# A nanobody against a Bdellovibrionota acyl-CoA thioesterase

The surface covered by this nanobody combined a helix that runs into a short strand, a lysine-bearing loop, and a hydrophobic stretch near the C-terminus of the target, an acyl-CoA thioesterase from Bdellovibrionota. All structures and binding outcomes described here came from a prediction model, and none was measured experimentally.

Target sequence: MDKLKSAQKYEYEIQIKENHLDTFGHVNNAVYLQLCEEARWEIITENGFGIQEIQQLGIGPVILEVNIKFQKELKLREKIKISTQCIAIRGKVLEIQHEIMNEKNEICSIALFTIGIFDTKKRKIISPIPLWYKSIGVEIEEY

Starting nanobody (VHH): EVQLVESGGGVVQPGGSLRLSCVASRIDVSLNYMAWYRQTPGNQRDWLATINDDGDTRYADSVKGRFTVSRDNAKNTVYLQMNSLRPEDTALYYCRDFSYDYWGQGTLVTVSS

The predicted pose of the binder on its target:
């Protein structure tokens, strides 16, 4: 049973600039992942699980899998929106979806990240603590 | 609800020692990530030490070698042993439960001649 009760949807706005482009003037595929990562860091830092807390606890998010679809090109100087929302909990890991939208609100890319919490002392993926769920806007069902 | 109650603060001379206690209720300290912080007026709270559910510890560089975090599971209590205290250790000391993001009220430590 998926224990996801609800998940907040976040939006992050950023402008495509020259440093996002490859030598052919296109946004490099790896940059899509970097933009999604930037969006996630803004959320978790604002919600109290940023790099300081990760270092203090010795635990932090790690990406285990990414599935990304490219549907429309991102254009130079375009102000894009990146949504972020957990859509499922699979045991110890979260499935977090990003949608990247252009200025016309057309979906340009959809990315699904499988993210776990790694403990550096235990050297393994652990069950998420409540602070992790809170940091990404997740409420869980309690049994 | 979770409650954390710090005690053991007081006035001590430089070079002295104190042991702070944090008694927890409605959580099991042995199953959670517990931490100590301190705060001086006009500044953000500074992290000092963390003890995880396996008993692993981590320390800020400023206190490493002088402070020791430990716990007594039977008393549901986390301790901060502070040795070789310095005037700059004067602060309000807080216990934190990372799992549920709860804080105690703090206990005052004053290091002065």
């Amino acid at each position: 049973m998926d224990k996801l009760k609800s998940a907040q949807k976040y939006e992050y706005e950023i402008q495509i600039k020259e440093n996002h482009l490859d030598t052919f003037g296109h946004v490099n595929n790896a940059v899509y992942l970097q933009l999604c990562e930037e969006a996630r860091w803004e959320i978790i830092t604002e919600n109290g699980f940023g790099i300081q807390e990760i270092q203090q606890l010795g635990i932090g998010p790690v990406i285990l899998e990414v599935n990304i679809k490219f549907q429309k090109e991102l254009k130079l100087r375009e102000k894009i929106k990146i949504s972020t929302q957990c859509i499922a909990i699979r045991g110890k890991v979260l499935e977090i979806q990003h949608e990247i939208m252009n200025e016309k609100n057309e979906i340009c890319s959809i990315a699904l990240f499988t993210i776990g919490i790694f403990d550096t002392k235990k050297r393994k993926i652990i069950s998420p603590i409540p602070l992790w769920y809170k940091s990404i806007g997740v409420e869980i069902e309690e049994y | 609800e979770v409650q954390l109650v710090e005690s053991g603060g007081g006035v001590v001379q430089p070079g002295g020692s104190l042991r702070l206690s944090c008694v927890a209720s409605r959580i099991d300290v042995s199953l959670n990530y517990m931490a100590w912080y301190r705060q001086t007026p006009g500044n953000q709270r500074d992290w000092l030490a963390t003890i995880n559910d396996d008993g692993d510890t981590r320390y800020a560089d400023s206190v490493k070698g002088r402070f020791t975090v430990s716990r007594d599971n039977a008393k549901n209590t986390v301790y901060l042993q502070m040795n070789s205290l310095r005037p700059e250790d004067t602060a309000l000391y807080y216990c934190r439960d990372f799992s549920y993001d709860y804080w105690g009220q703090g206990t005052l430590v004053t290091v002065s001649s």

Residues are numbered sequentially along each chain, without an antibody numbering scheme. At the start, the binder's framework met target Gln56, CDR1 lay against Leu57, Ile59 and Ile129, CDR2 faced Lys121 and Lys122, and CDR3 reached from the helix to Pro130, Leu131 and Lys134. Each round applied one or more substitutions to the incumbent, the best design up to that point.

## CDR2 and the lysine loop

Round 1 tried T57D, and predicted affinity was essentially unchanged. Binder Thr57 hydrogen-bonded to target Lys121 through its backbone, and aspartate did the same. A main-chain bond can survive a change of side chain, which probably explains the tolerance. The added charge formed no salt bridge, and threonine stayed.

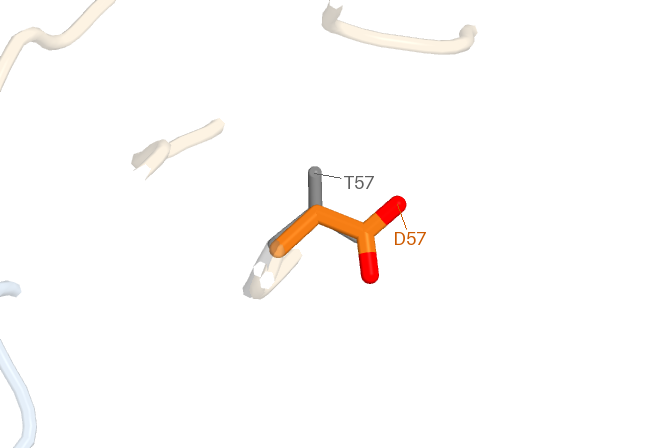
T57D is shown with the old side chain in gray and the new one in orange, while target residues, blue in these close-ups, are too distant to be drawn. These views use one predicted model apiece and draw its polar contacts as dashes; a bond that most other predictions lack is treated as absent in the text.

Round 2 combined N32D in CDR1 with D54T in CDR2, and the result was expected to be a stronger binder. Binder position 32 had no steady target contact as either residue. At position 54, threonine kept the aspartate's contact with target Lys122 but gave up its salt bridge, and the bridge from binder Asp101 to target Lys134 also disappeared. These losses do not explain the gain, and neither substitution can be credited alone. Both entered the incumbent.

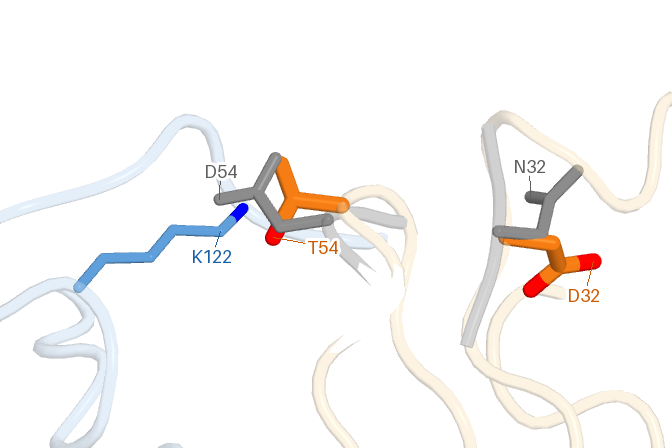
D54T and N32D are shown with target Lys122.

## CDR3 and CDR1 along the helix and hydrophobic patch

With R96I in round 3, predicted affinity fell sharply. Binder Arg96, at the base of CDR3, only grazed target Gly48, Glu53 and Gln56, and isoleucine made no steady contact. Binder Tyr37 stopped resting against target Gln56 and binder Ser99 drew away from Pro130, although the Asp101 salt bridge returned. Arginine may have supported the loop's shape or complemented the charge of target Glu53. It was retained.

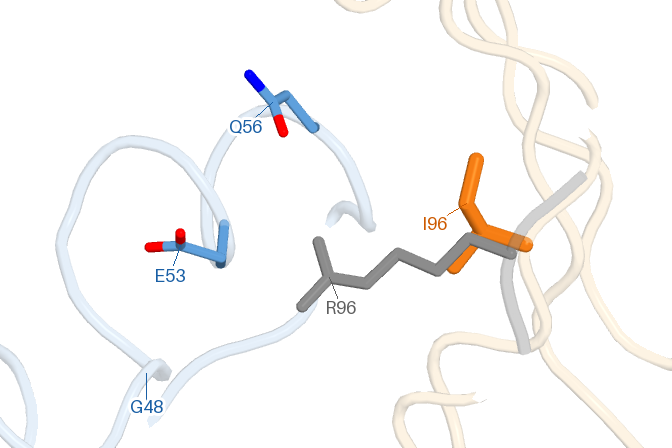
R96I is shown with target Gly48, Glu53 and Gln56.

Y33L, in round 4, made the design far less likely to bind, by the model. Binder Tyr33 in CDR1 lay against target Leu57, Ile59 and Ile129 and hydrogen-bonded to Asp119. With leucine, the model could not place the binder reliably, so no new contacts could be read. Tyrosine plausibly suited this patch by offering a broad ring to the hydrophobic side chains and a hydroxyl to the acid. Leucine has neither, and it was rejected.

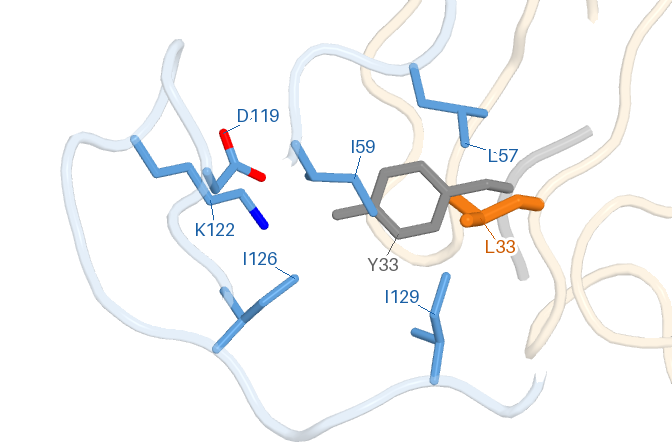
Y33L is shown with target Leu57, Ile59, Asp119 and Ile129 among the surrounding residues.

Round 5 paired V29I with F98L and gave what was expected to be a weaker binder. Position 29 in CDR1 had no steady target contact before or after. In CDR3, Phe98 had spanned target Glu53 and Leu57, whereas leucine reached only Leu57. Binder Tyr33 lost target Leu57 and Ile129, and binder Tyr37 lost its hydrogen bond to Gln56. New contacts from Tyr33 to target Asp119 and from binder Arg58 to Lys121, along with the restored Asp101 salt bridge, evidently did not compensate. The pattern pointed toward position 98, but this round could not separate the substitutions, and both were dropped.

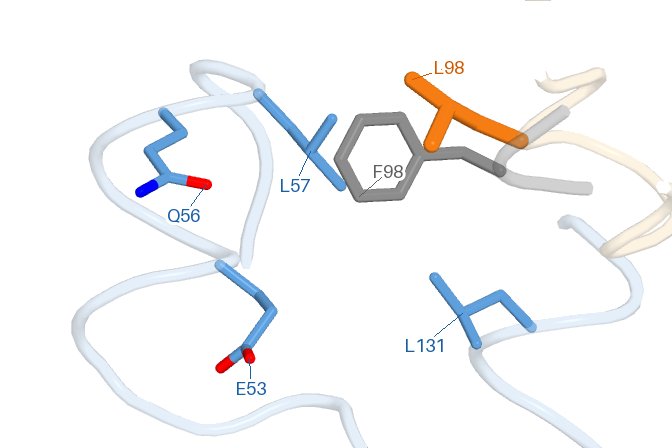
F98L is shown with target Glu53, Gln56, Leu57 and Leu131.

In round 6, Y33W and R58E together were expected to hurt binding severely. Binder Arg58 in CDR2 had hydrogen-bonded to the backbone of target Gln55 and lain against Gly58, and the variant yielded no trustworthy complex. Tryptophan is bulkier than tyrosine and lacks the hydroxyl suited to target Asp119, while glutamate cannot donate a hydrogen bond to a backbone carbonyl. Either could have been responsible, and neither was kept.

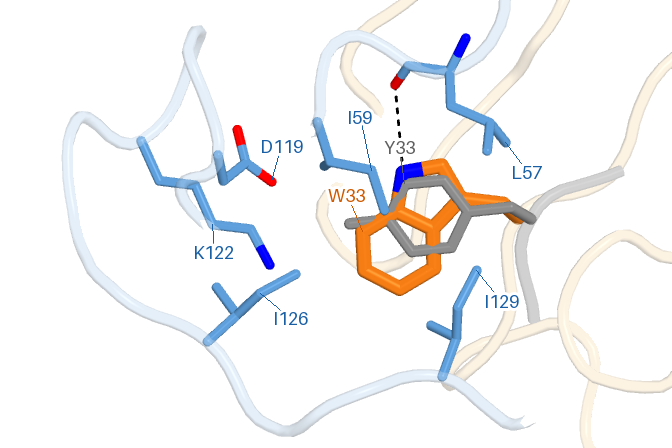
Y33W is shown with target Leu57, Ile59, Asp119 and Ile129 among the surrounding residues.

Round 7 tested F98I alone, and predicted affinity fell. Like leucine, isoleucine kept target Leu57 and lost Glu53. Binder Tyr33 again left Leu57 and Ile129, now lying against target Asp119 and Ile126, and binder Tyr37 again lost its hydrogen bond to Gln56. A single substitution had reproduced much of the round 5 pattern, suggesting that the ring of Phe98 helped seat the neighboring binder residues. Phenylalanine stayed.

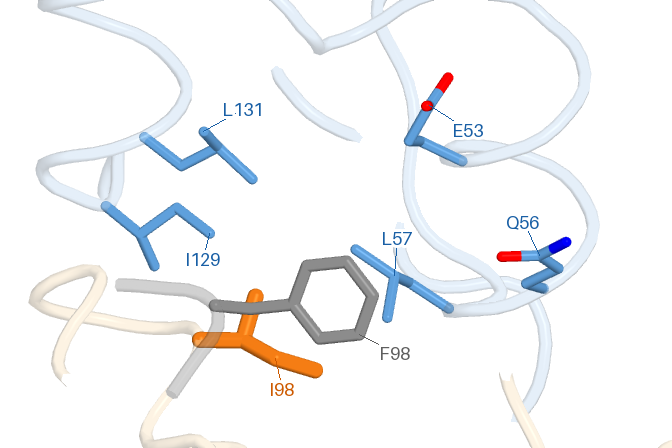
F98I is shown with target Glu53, Gln56, Leu57, Ile129 and Leu131.

Y33M with D56Q, in round 8, produced a design expected to be a much weaker binder. Binder Asp56 had rested against target Lys121, and glutamine removed a negative charge beside that lysine. Methionine replaced the ring and hydroxyl of Tyr33 with a flexible chain. The binder's placement became too uncertain to interpret, and the pair was discarded. The effect of D56Q remained unknown, since the tyrosine's loss may have been enough, as it was in round 4.

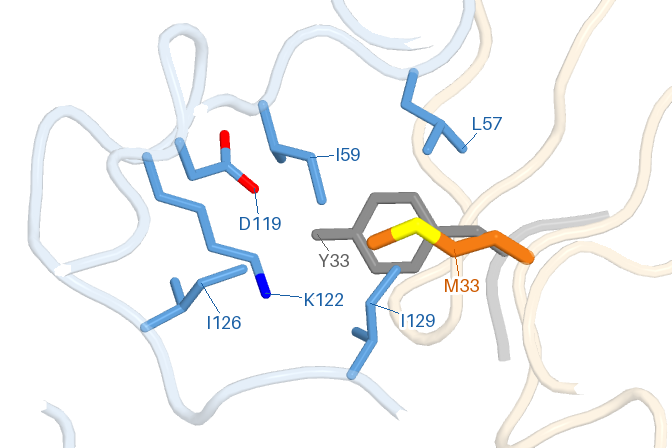
Y33M is shown with target Leu57, Ile59, Asp119 and Ile129 among the surrounding residues.

Round 9 introduced F98Y, which left the design less likely to bind, by the model. Tyrosine kept target Leu57 and added a hydrogen bond to Gln56, but lost Glu53. Binder Tyr37 no longer nestled against Gln56, though the Asp101 salt bridge reappeared. An aromatic ring was therefore not enough. Every replacement at position 98 had lost Glu53, which suggested a close fit to phenylalanine's particular shape, and the incumbent stood.

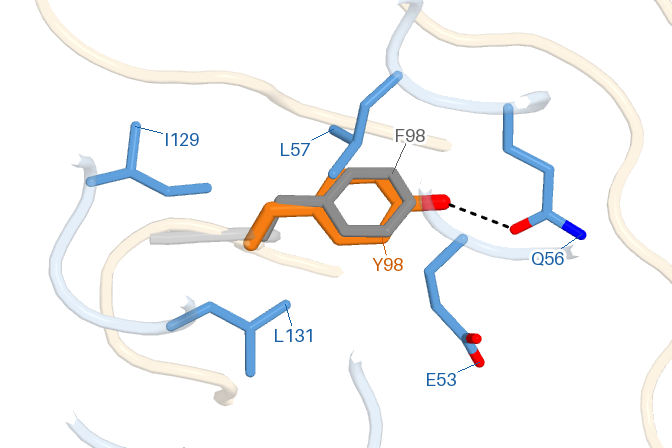
F98Y is shown with target Glu53, Gln56, Leu57, Ile129 and Leu131.

## The flanks of the interface

Predicted affinity dropped with S99T in round 10. Both serine and threonine at this CDR3 position touched target Pro130 and formed a main-chain hydrogen bond with Leu131. The visible difference lay elsewhere, in binder Tyr33 losing target Ile129. The extra methyl group may have nudged the binder where the backbones ran close together. Serine was kept.

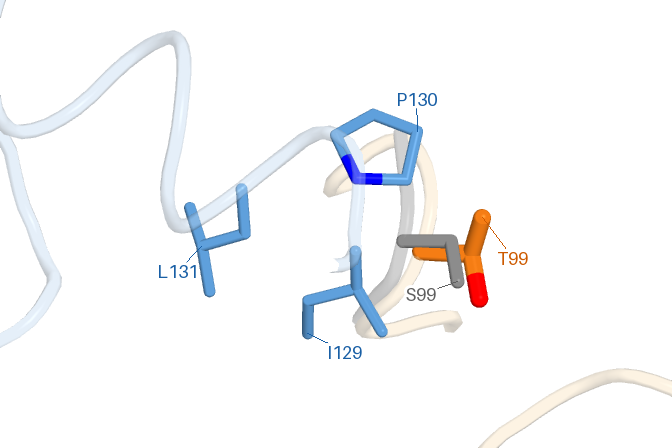
S99T is shown with target Ile129, Pro130 and Leu131.

R58H, in round 11, was expected to hurt binding. Histidine preserved the binder arginine's hydrogen bond to the backbone of target Gln55, added one to the backbone of Gln56, and exchanged contact with Gly58 for Lys121. The contacts alone do not explain the decline, although arginine's reach or charge may have fitted this stretch better. Arginine remained.

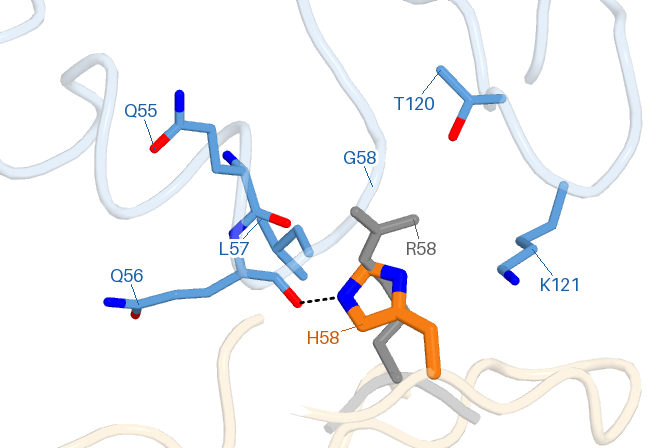
R58H is shown with target Gln55, Gln56, Gly58 and Lys121 among the surrounding residues.

Round 12 made the CDR3 substitution Y100W, and predicted affinity rose. Tryptophan lay against target Pro130, as tyrosine had. Binder Phe98 gained contact with target Gln56 and Leu131, while binder Ser99 lost Pro130. Proline rings stack well on aromatic faces, so the larger indole may have covered Pro130 more fully and settled the loop. This design became the incumbent.

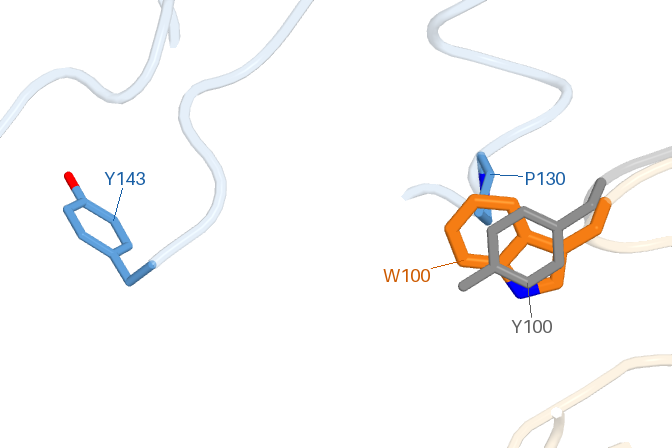
Y100W is shown with target Pro130 and Tyr143.

## Loop residues around the contact surface

After L31G in round 13, the design was more likely to bind, by the model. Neither leucine nor glycine at this CDR1 position touched the target steadily, so the contacts offer no explanation. Glycine may have allowed a more favorable backbone conformation near binder Tyr33. The substitution was carried forward.

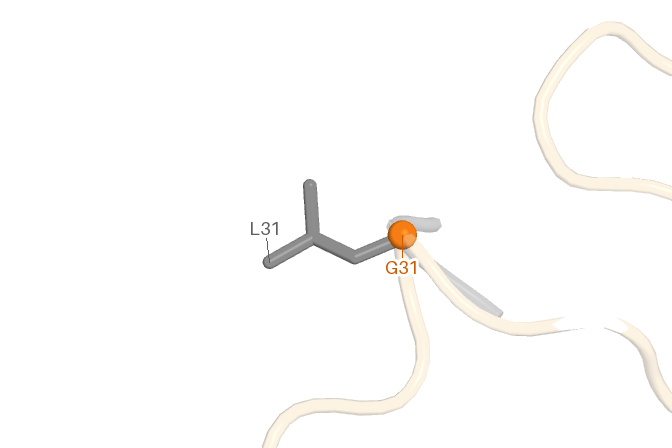
L31G is shown, with no target residue close enough to be drawn.

Round 14 tried R96F, and predicted affinity fell steeply. In this incumbent, binder Arg96 only brushed target Glu53 and Leu131, yet phenylalanine left the model without a dependable binding arrangement. Branched and aromatic hydrophobic replacements had now both fared badly, consistent with a structural or electrostatic role for arginine. The incumbent was unchanged.

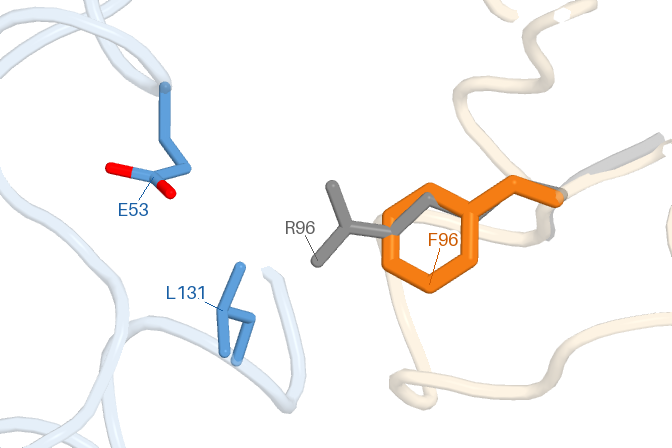
R96F is shown with target Glu53 and Leu131.

D53I and R96H, combined in round 15, were expected to give a far weaker binder. Binder Asp53 in CDR2 had formed a salt bridge with target Lys122, which isoleucine cannot make, and histidine is shorter than arginine and mostly uncharged. The predicted complex was unreliable. Since other replacements of Arg96 had been very costly alone, the share due to D53I could not be judged. Both were rejected.

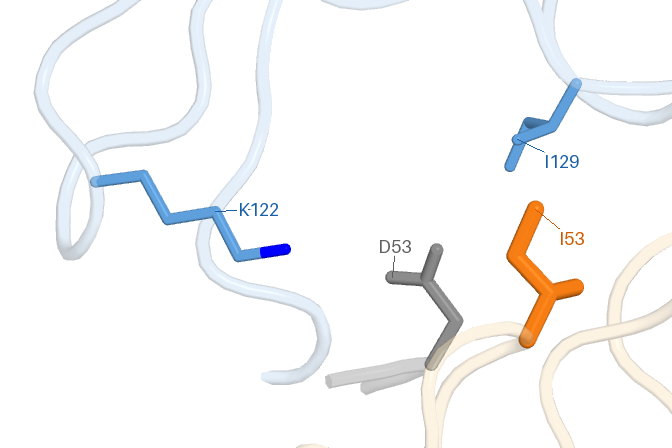
D53I is shown with target Lys122 and Ile129.

## The assembled interface

The best design came from round 13 and carried L31G, N32D, D54T and Y100W. It was expected to be a far stronger binder than the starting nanobody, and its interface was modelled with confidence. Binder Trp100 lay against target Tyr143 as well as Pro130, Arg58 hydrogen-bonded to target Thr120, and Asp101 rested against target Leu131.

Final sequence: EVQLVESGGGVVQPGGSLRLSCVASRIDVSGDYMAWYRQTPGNQRDWLATINDTGDTRYADSVKGRFTVSRDNAKNTVYLQMNSLRPEDTALYYCRDFSWDYWGQGTLVTVSS

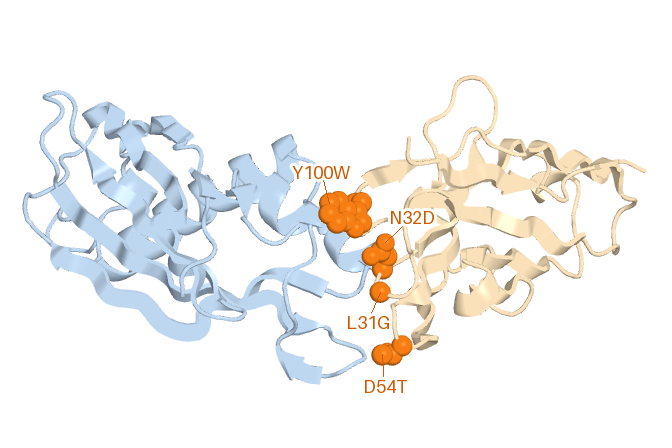
The whole final complex is shown with the target in pale blue, the binder in pale orange and the side chains that differ from the start as orange spheres.

## What this target wants from a binder

The predictions favored aromatic side chains matched to their sites: tyrosine at binder position 33 for target Leu57, Ile59, Ile129 and Asp119, phenylalanine at 98 for the helix around Glu53 and Leu57, and tryptophan at 100 for Pro130. They also preferred a small serine at 99, arginine at 58, and arginine at 96 despite its marginal contacts. Away from the target, glycine was favored over leucine at 31.

Binder Tyr37, Trp47 and Thr50 held target Gln56 in the final model but were never varied. Binder Asp53 and Asp56 complemented the lysine loop, though neither was tested alone, and position 54 did not need to be acidic in a design that also carried Asp32.

The predictions argued against replacing Tyr33, putting hydrophobic residues at 96, or making even conservative changes at 98 and 99. They also gave no reason to chase polar contacts for their own sake, since new hydrogen bonds at binder positions 58 and 98 and the salt bridge to target Lys134 all appeared in designs expected to bind more weakly.